Designing an antibody Fv against a Typhavirus minor tail protein

The surface this antibody covers on the Typhavirus minor tail protein has three parts: a helical face bearing a tryptophan, a loop with an aspartate between two prolines, and a region of strands and loop that presents two tyrosines. VH makes most of the starting contacts, chiefly through CDR-H1 and CDR-H3.

Target sequence: MTTTATITSKRVKAGVYRVAAADGRAWMVFSYQLDPTVGYGSGTVWQVNGDPNAETYTPDPGFDPAYTKAQALEWLTALVNA

Starting design: VH: QVQLQESGPGLVKPSETLSLTCTVSGGKVALIGRHWGWIRQPPGKGLEWIGSISYSGSTDYNPSLKSRVTISVDTSKNQFSLKMNSMTAADTAVYYCARQYTLVDPETRRLIIGILDYWGQGTLVTVSS VL: QSALTQPPSVSGAPGQRVAISCTGSSANIGAGNAVHWYQQLPRTAPKLLIYGNSNRASGVPDRFSGSQSGTSASLVITGLQPEDEADYFCQSFDSSLNALVFGTGTKVTVL

Predicted structure:
Amino acid sequence: MTTTATITSKRVKAGVYRVAAADGRAWMVFSYQLDPTVGYGSGTVWQVNGDPNAETYTPDPGFDPAYTKAQALEWLTALVNA
Amino acid sequence: QVQLQESGPGLVKPSETLSLTCTVSGGKVALIGRHWGWIRQPPGKGLEWIGSISYSGSTDYNPSLKSRVTISVDTSKNQFSLKMNSMTAADTAVYYCARQYTLVDPETRRLIIGILDYWGQGTLVTVSS
Amino acid sequence: QSALTQPPSVSGAPGQRVAISCTGSSANIGAGNAVHWYQQLPRTAPKLLIYGNSNRASGVPDRFSGSQSGTSASLVITGLQPEDEADYFCQSFDSSLNALVFGTGTKVTVL
């Protein structure tokens, strides 16, 4: 059994990943520790931006911050297979 | 490019329910990971946020309208909808759908909430007596 | 409901600078919630200009800038152009209402 997912994830550094699709699109997936004293959140969230250096034009997908890296990758997998 | 299009009746009788639908371009996954909002504007007046729905079905509503508003999502059709009960002349407005999202400010680590970056063209809804 | 106050109108000649104030409260701008700005050309939908107080949306010229201080924000247009004649709205999140709130709107007239 195979999924239709064709993304690969490489760790750039702690909390920063580059995710690439076979068609040359790529995203940067960042973790941020929210400041519990100044807003509506605490803990770690994961933001996805388009990689401006991708081989294929990759704009920001407009996702909200995800609660886990796995969730962010799940959203990207769905986007790629759409 | 993301595009949004409102559809629904332009005329509603007093006391009846408004039903509008927003169709989102971008294929069958356009709604994943995002929030979707409804905003209205009475003719010649300002903007009022009605509410929003997440891809997972979680809703937030303007407290002043909450008792008569329902927002829903149909992911199979890439659509989200607004129902507003008990319409009156005061509800005559152009109704917009929009993509609504939140970012993390990398410097302050706060959420930047409620960015409305893509809007539909709007649809006028008139409530006639 | 509007929780943010803007002047009803401002005007300037082409090439001049105009500023639009947006006054909120401790529940919204003063709670540290960012301000977004929208331009609405006649008979069109609003268009995002500035988000997160000072970030220009894609394609927005450098002559538009935003800032925030205390419970207020400001949109500045330098080098005013005829096509800038439009309505401008600020918007933030209100923590006490748990709702997005818009400013009252400002008509910019180019003389």

All structures and binding effects described here are computed, and however reasonable they look, none has been measured. Numbering runs sequentially along each chain and follows no antibody scheme. Each variant carries one substitution and is compared with the parent, the best design so far, which it replaces only if it ranks higher.

VH Y55->H, in CDR-H2, ranks about level with the parent. Tyrosine and histidine both rest against target W75, suggesting that either ring serves here. The tyrosine stays.

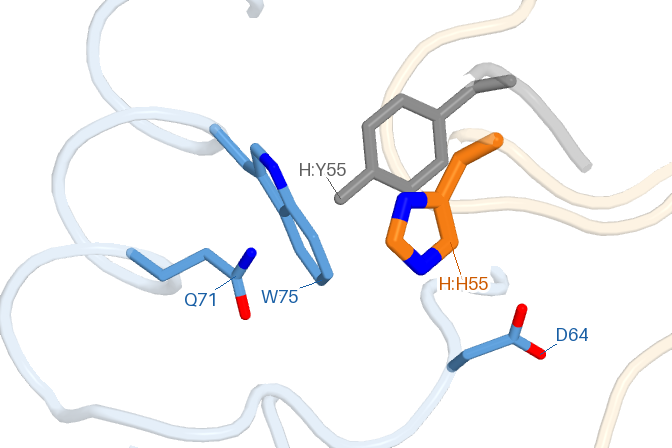
VH Y55->H with target D64, Q71 and W75, showing the old side chain in gray, the new one in orange and target residues in blue. In every panel, a dashed line is a polar contact in that particular model; the text follows the consensus of the predictions, so the two can differ.

VL F93->D, in CDR-L3, is predicted to improve binding. Phenylalanine simply lies against target Y40, whereas aspartate keeps that contact and adds a hydrogen bond. VL N33 also gains a hydrogen bond to Y40. The likely lesson is that a target tyrosine offers a hydroxyl as well as a ring, and polar partners can use it. This variant becomes the parent.

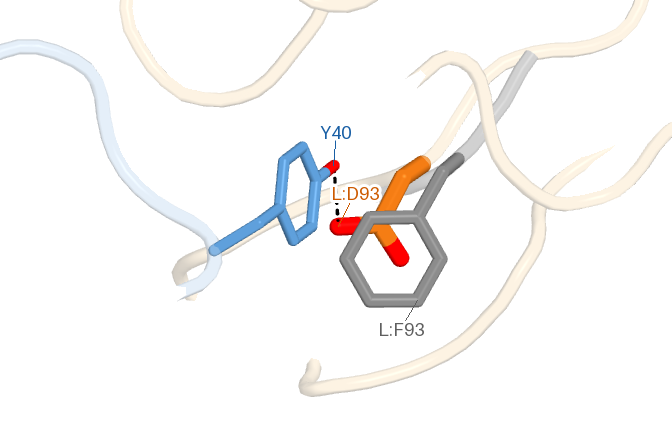
VL F93->D beside target Y40.

With VH T102->M, in CDR-H3, predicted affinity decreases sharply. Threonine makes a backbone hydrogen bond to target D64 and sits against P65. Methionine touches both residues but loses the bond. A side chain can influence what its backbone does, and the longer methionine may keep this stretch from settling into bonding position.

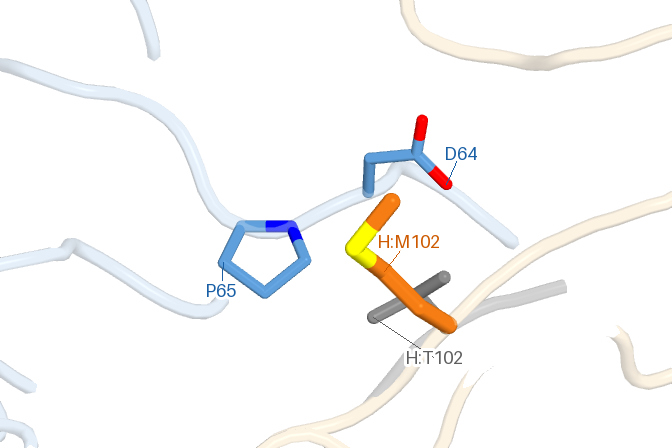
VH T102->M with target D64 and P65.

VH Y101->R, also in CDR-H3, ranks higher and is carried forward. Both side chains contact target G62, so the contacts alone do not explain the gain. A positive charge near the acidic target D64 is one plausible reason.

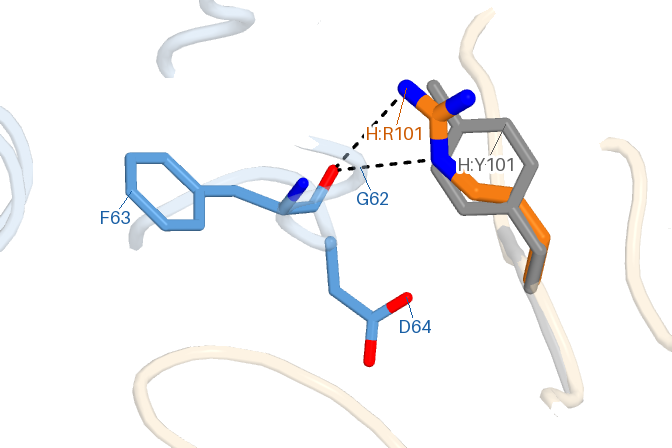
VH Y101->R near target G62, F63 and D64.

The CDR-H1 variant VH I32->P is predicted to bind worse. Proline keeps isoleucine's contact with target W75 and adds A78, while VH L31 now reaches target A78 and L79. However, VH V29 loses target L79 and A82, and VH R34 loses target G62. The constrained proline backbone seems to rearrange the loop at a cost that the new contacts do not repay.

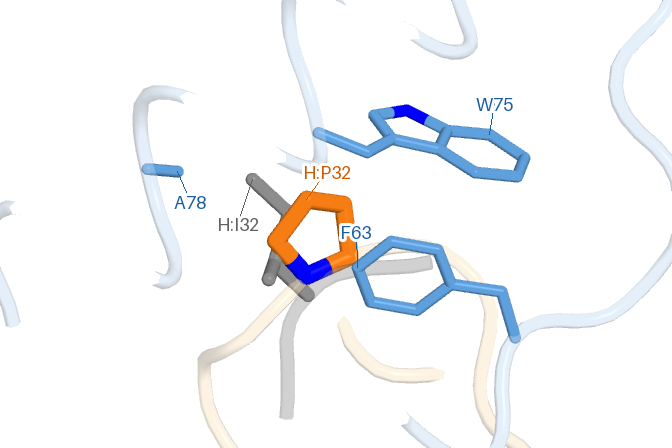
VH I32->P with target F63, W75 and A78.

VH R101->F ranks far below the parent. Contact with target G62 persists, and VH R34 even gains a hydrogen bond to the G62 backbone, so no lost contact accounts for the drop. Arginine now outranks two aromatic residues at this CDR-H3 position, which supports the inference that its charge matters.

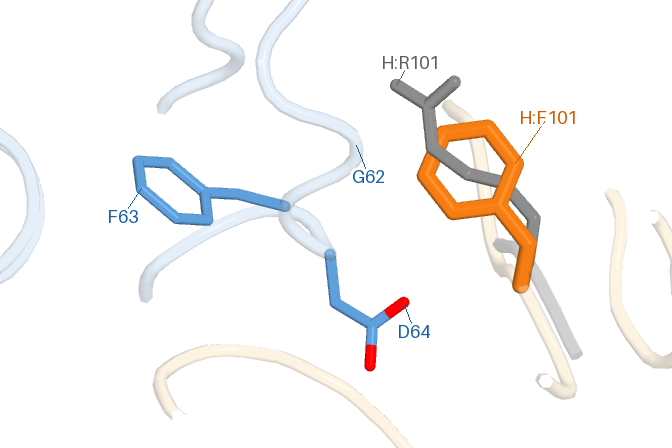
VH R101->F near target G62, F63 and D64.

In CDR-H1, VH G33->A is predicted to impair binding. Alanine preserves glycine's main-chain hydrogen bond with the backbone of target D64 and adds contacts with F63 and W75. Meanwhile, a hydrogen bond that VH Y55 makes to target W75 in the parent disappears. Added contact can mean crowding, and there may be too little room here even for a methyl group.

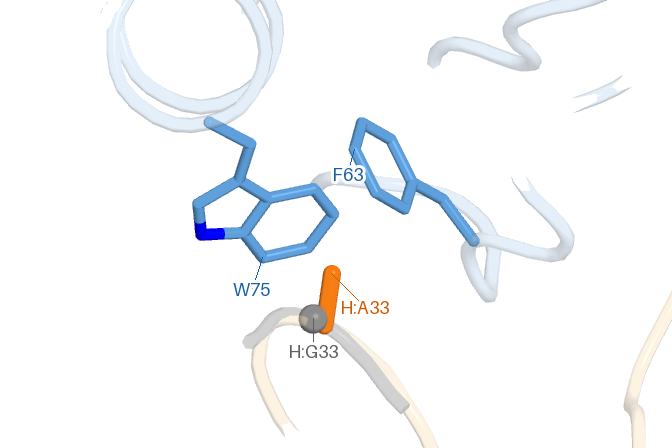
VH G33->A beside target F63 and W75.

Predicted affinity is essentially unchanged by VH T108->F in CDR-H3. Threonine only grazes target D35 and V38, and phenylalanine grazes V38 alone, as befits a position at the rim. Elsewhere, VH R34 gains a hydrogen bond to the target G62 backbone and VH R101 forms a salt bridge with target D64, without evident benefit. The parent is retained.

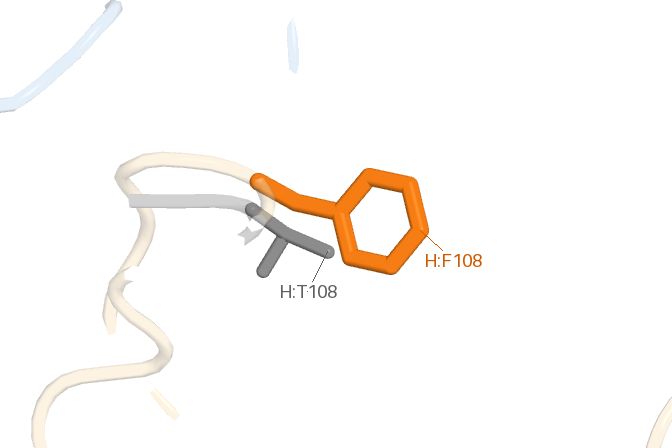
VH T108->F, with no target residue near enough to be drawn.

VH V104->T, in CDR-H3, is predicted to bind much worse. Valine nestles among target Y32, L34 and P65 and makes a backbone hydrogen bond to Q47. Threonine also bonds to Q47, but of the other three it keeps only Y32. The bond from VH Y55 to target W75 and the contact of VH R109 with target L34 go too. Since valine and threonine are nearly the same shape, the probable cause is a hydroxyl placed in a hydrophobic patch.

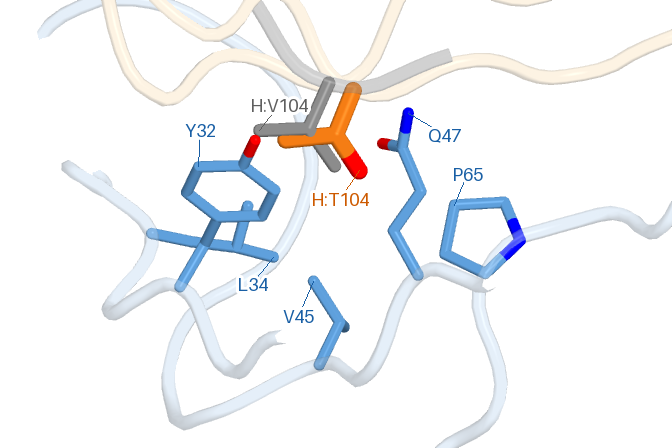
VH V104->T among target Y32, L34, V45, Q47 and P65.

Next door, VH L103->S leaves the ranking about where it was. Leucine merely brushes target Q47 and P65, while serine hydrogen-bonds to Q47. The bond between VH Y55 and target W75 is again lost, so the changes may offset each other, or both may matter little. Serine is not adopted.

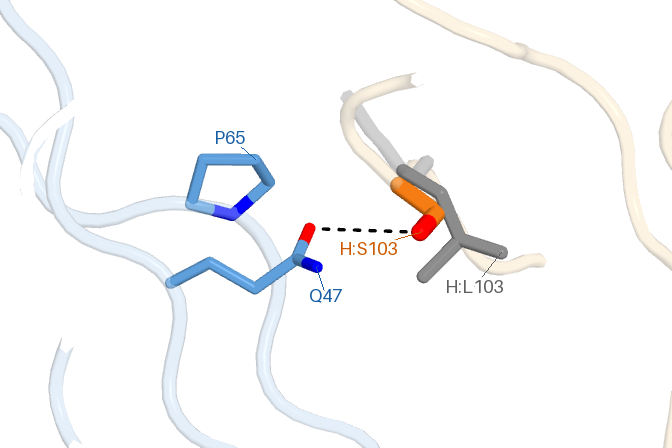
VH L103->S with target Q47 and P65.

Predicted affinity decreases with VH P106->N in CDR-H3. Both residues lean on target Y32, leaving the contacts uninformative. Proline may help by holding this long loop in shape.

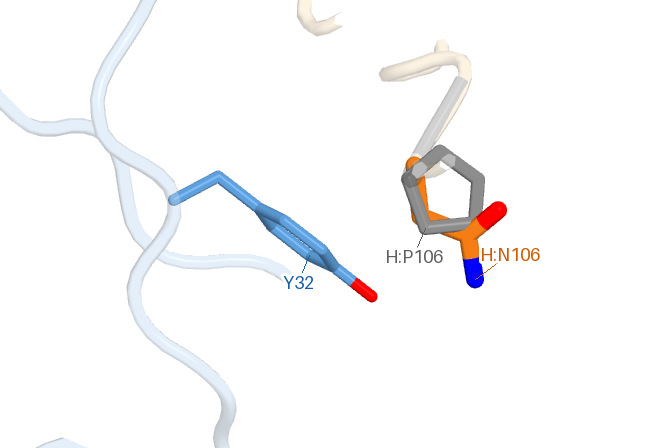
VH P106->N beside target Y32.

VH R34->P, in CDR-H1, ranks lower. Arginine hydrogen-bonds to the backbone of target P61 and lies along G62 and F63, whereas proline scarcely reaches G62 and D64. VH R101 picks up a hydrogen bond to the target G62 backbone and a salt bridge with D64, but these apparently cannot replace the long side chain's hold on the loop.

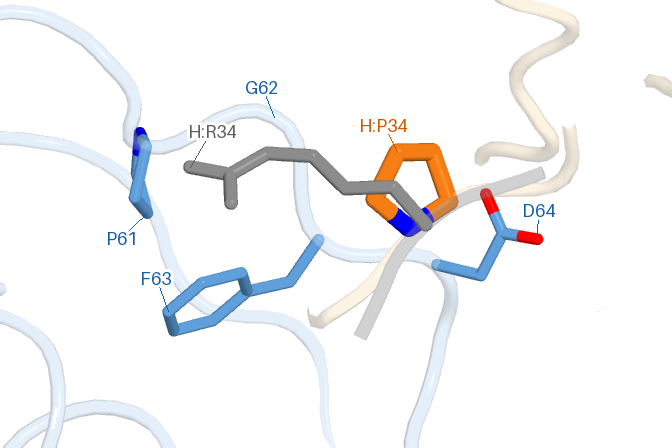
VH R34->P with target P61, G62, F63 and D64.

Back in CDR-H3, VH L103->P is predicted to impair binding. Like leucine, proline makes only glancing contact with target Q47 and P65. The losses lie elsewhere: VH T102 parts from target P65, and VH R109 from target L34. Because serine is tolerated here, the trouble is probably the restriction proline puts on the backbone.

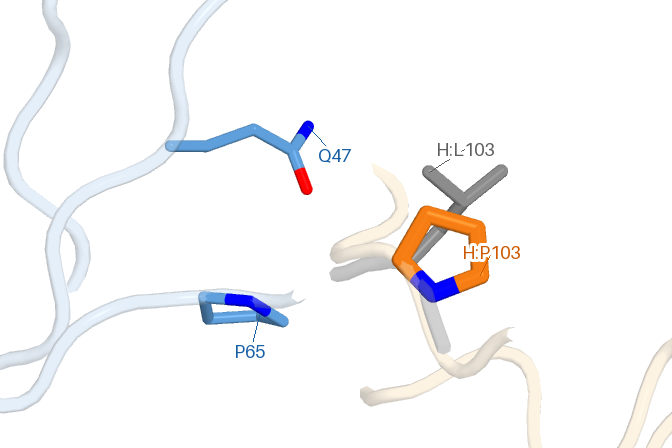
VH L103->P near target Q47 and P65.

For VH G33->K, in CDR-H1, predicted affinity decreases steeply. Like alanine, lysine retains the backbone bond with target D64 and presses on F63 and W75. This time the antibody shifts on the target, VH I32 loses its contact with target W75, and the hydrogen bonds from VH Y55 to target W75 and from VH T102 to target D64 break. The penalty grows with side-chain size, as expected for a cramped site.

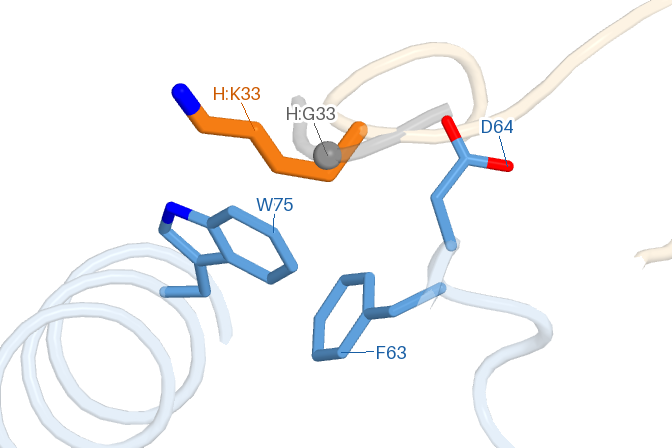
VH G33->K with target F63, D64 and W75.

VH R109->G, in CDR-H3, is predicted to bind better and becomes the parent. Arginine hydrogen-bonds to the backbone of target Q33, contacts L34 and pairs backbone to backbone with D35. Glycine only skims target Y32, Q33 and L34, and VH P106 loses its contact with Y32. These losses do not explain an improvement, though glycine may relieve strain in the loop.

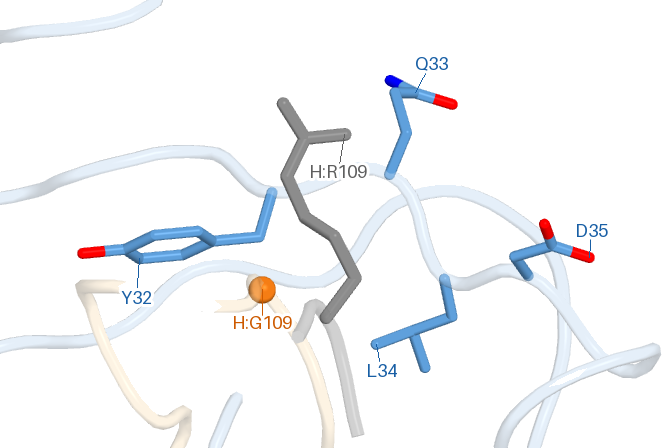
VH R109->G near target Y32, Q33, L34 and D35.

The best design overall combines VL F93->D, VH Y101->R and VH R109->G. It ranks far higher than the starting design, and its interface is predicted with confidence.

Final design: VH: QVQLQESGPGLVKPSETLSLTCTVSGGKVALIGRHWGWIRQPPGKGLEWIGSISYSGSTDYNPSLKSRVTISVDTSKNQFSLKMNSMTAADTAVYYCARQRTLVDPETGRLIIGILDYWGQGTLVTVSS VL: QSALTQPPSVSGAPGQRVAISCTGSSANIGAGNAVHWYQQLPRTAPKLLIYGNSNRASGVPDRFSGSQSGTSASLVITGLQPEDEADYFCQSDDSSLNALVFGTGTKVTVL

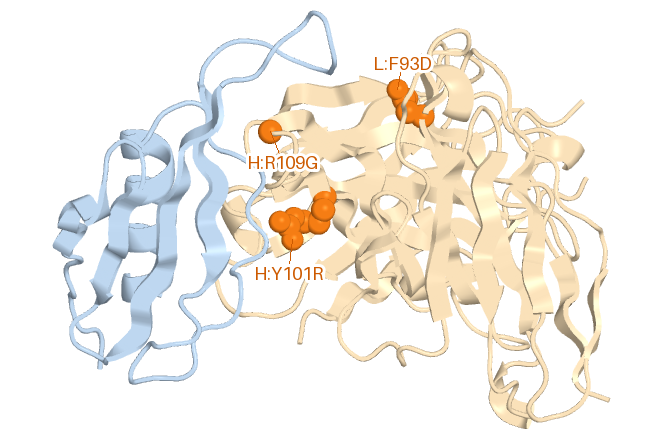
The final complex, with the target in pale blue, the binder in pale orange and the side chains that differ from the start as orange spheres.

The predictions favor a binder that fits closely around the target loop from P61 to P65. This calls for glycine at VH 33, arginines at VH 34 and 101, and threonine at VH 102, with VH H35 supplying another hydrogen bond to target D64. They also favor a nonpolar valine at VH 104, against target Y32 and P65, and polar partners for target Y40 at VL D93 and N33. At VH 109, glycine is preferred to arginine. In the model, VH L111 and I113 give target Y40 hydrophobic neighbors, while VH V29, I32 and Y55 cover the helical face, where histidine can stand in for the tyrosine.

The predictions disfavor added bulk at VH 33, aromatic rings at VH 101, methionine at VH 102 and a hydroxyl at VH 104. They also argue against introducing proline at VH 32, 34 or 103, or exchanging the existing proline at VH 106 for asparagine. On this surface, a comfortable fit of the loops appears to count for more than extra contacts.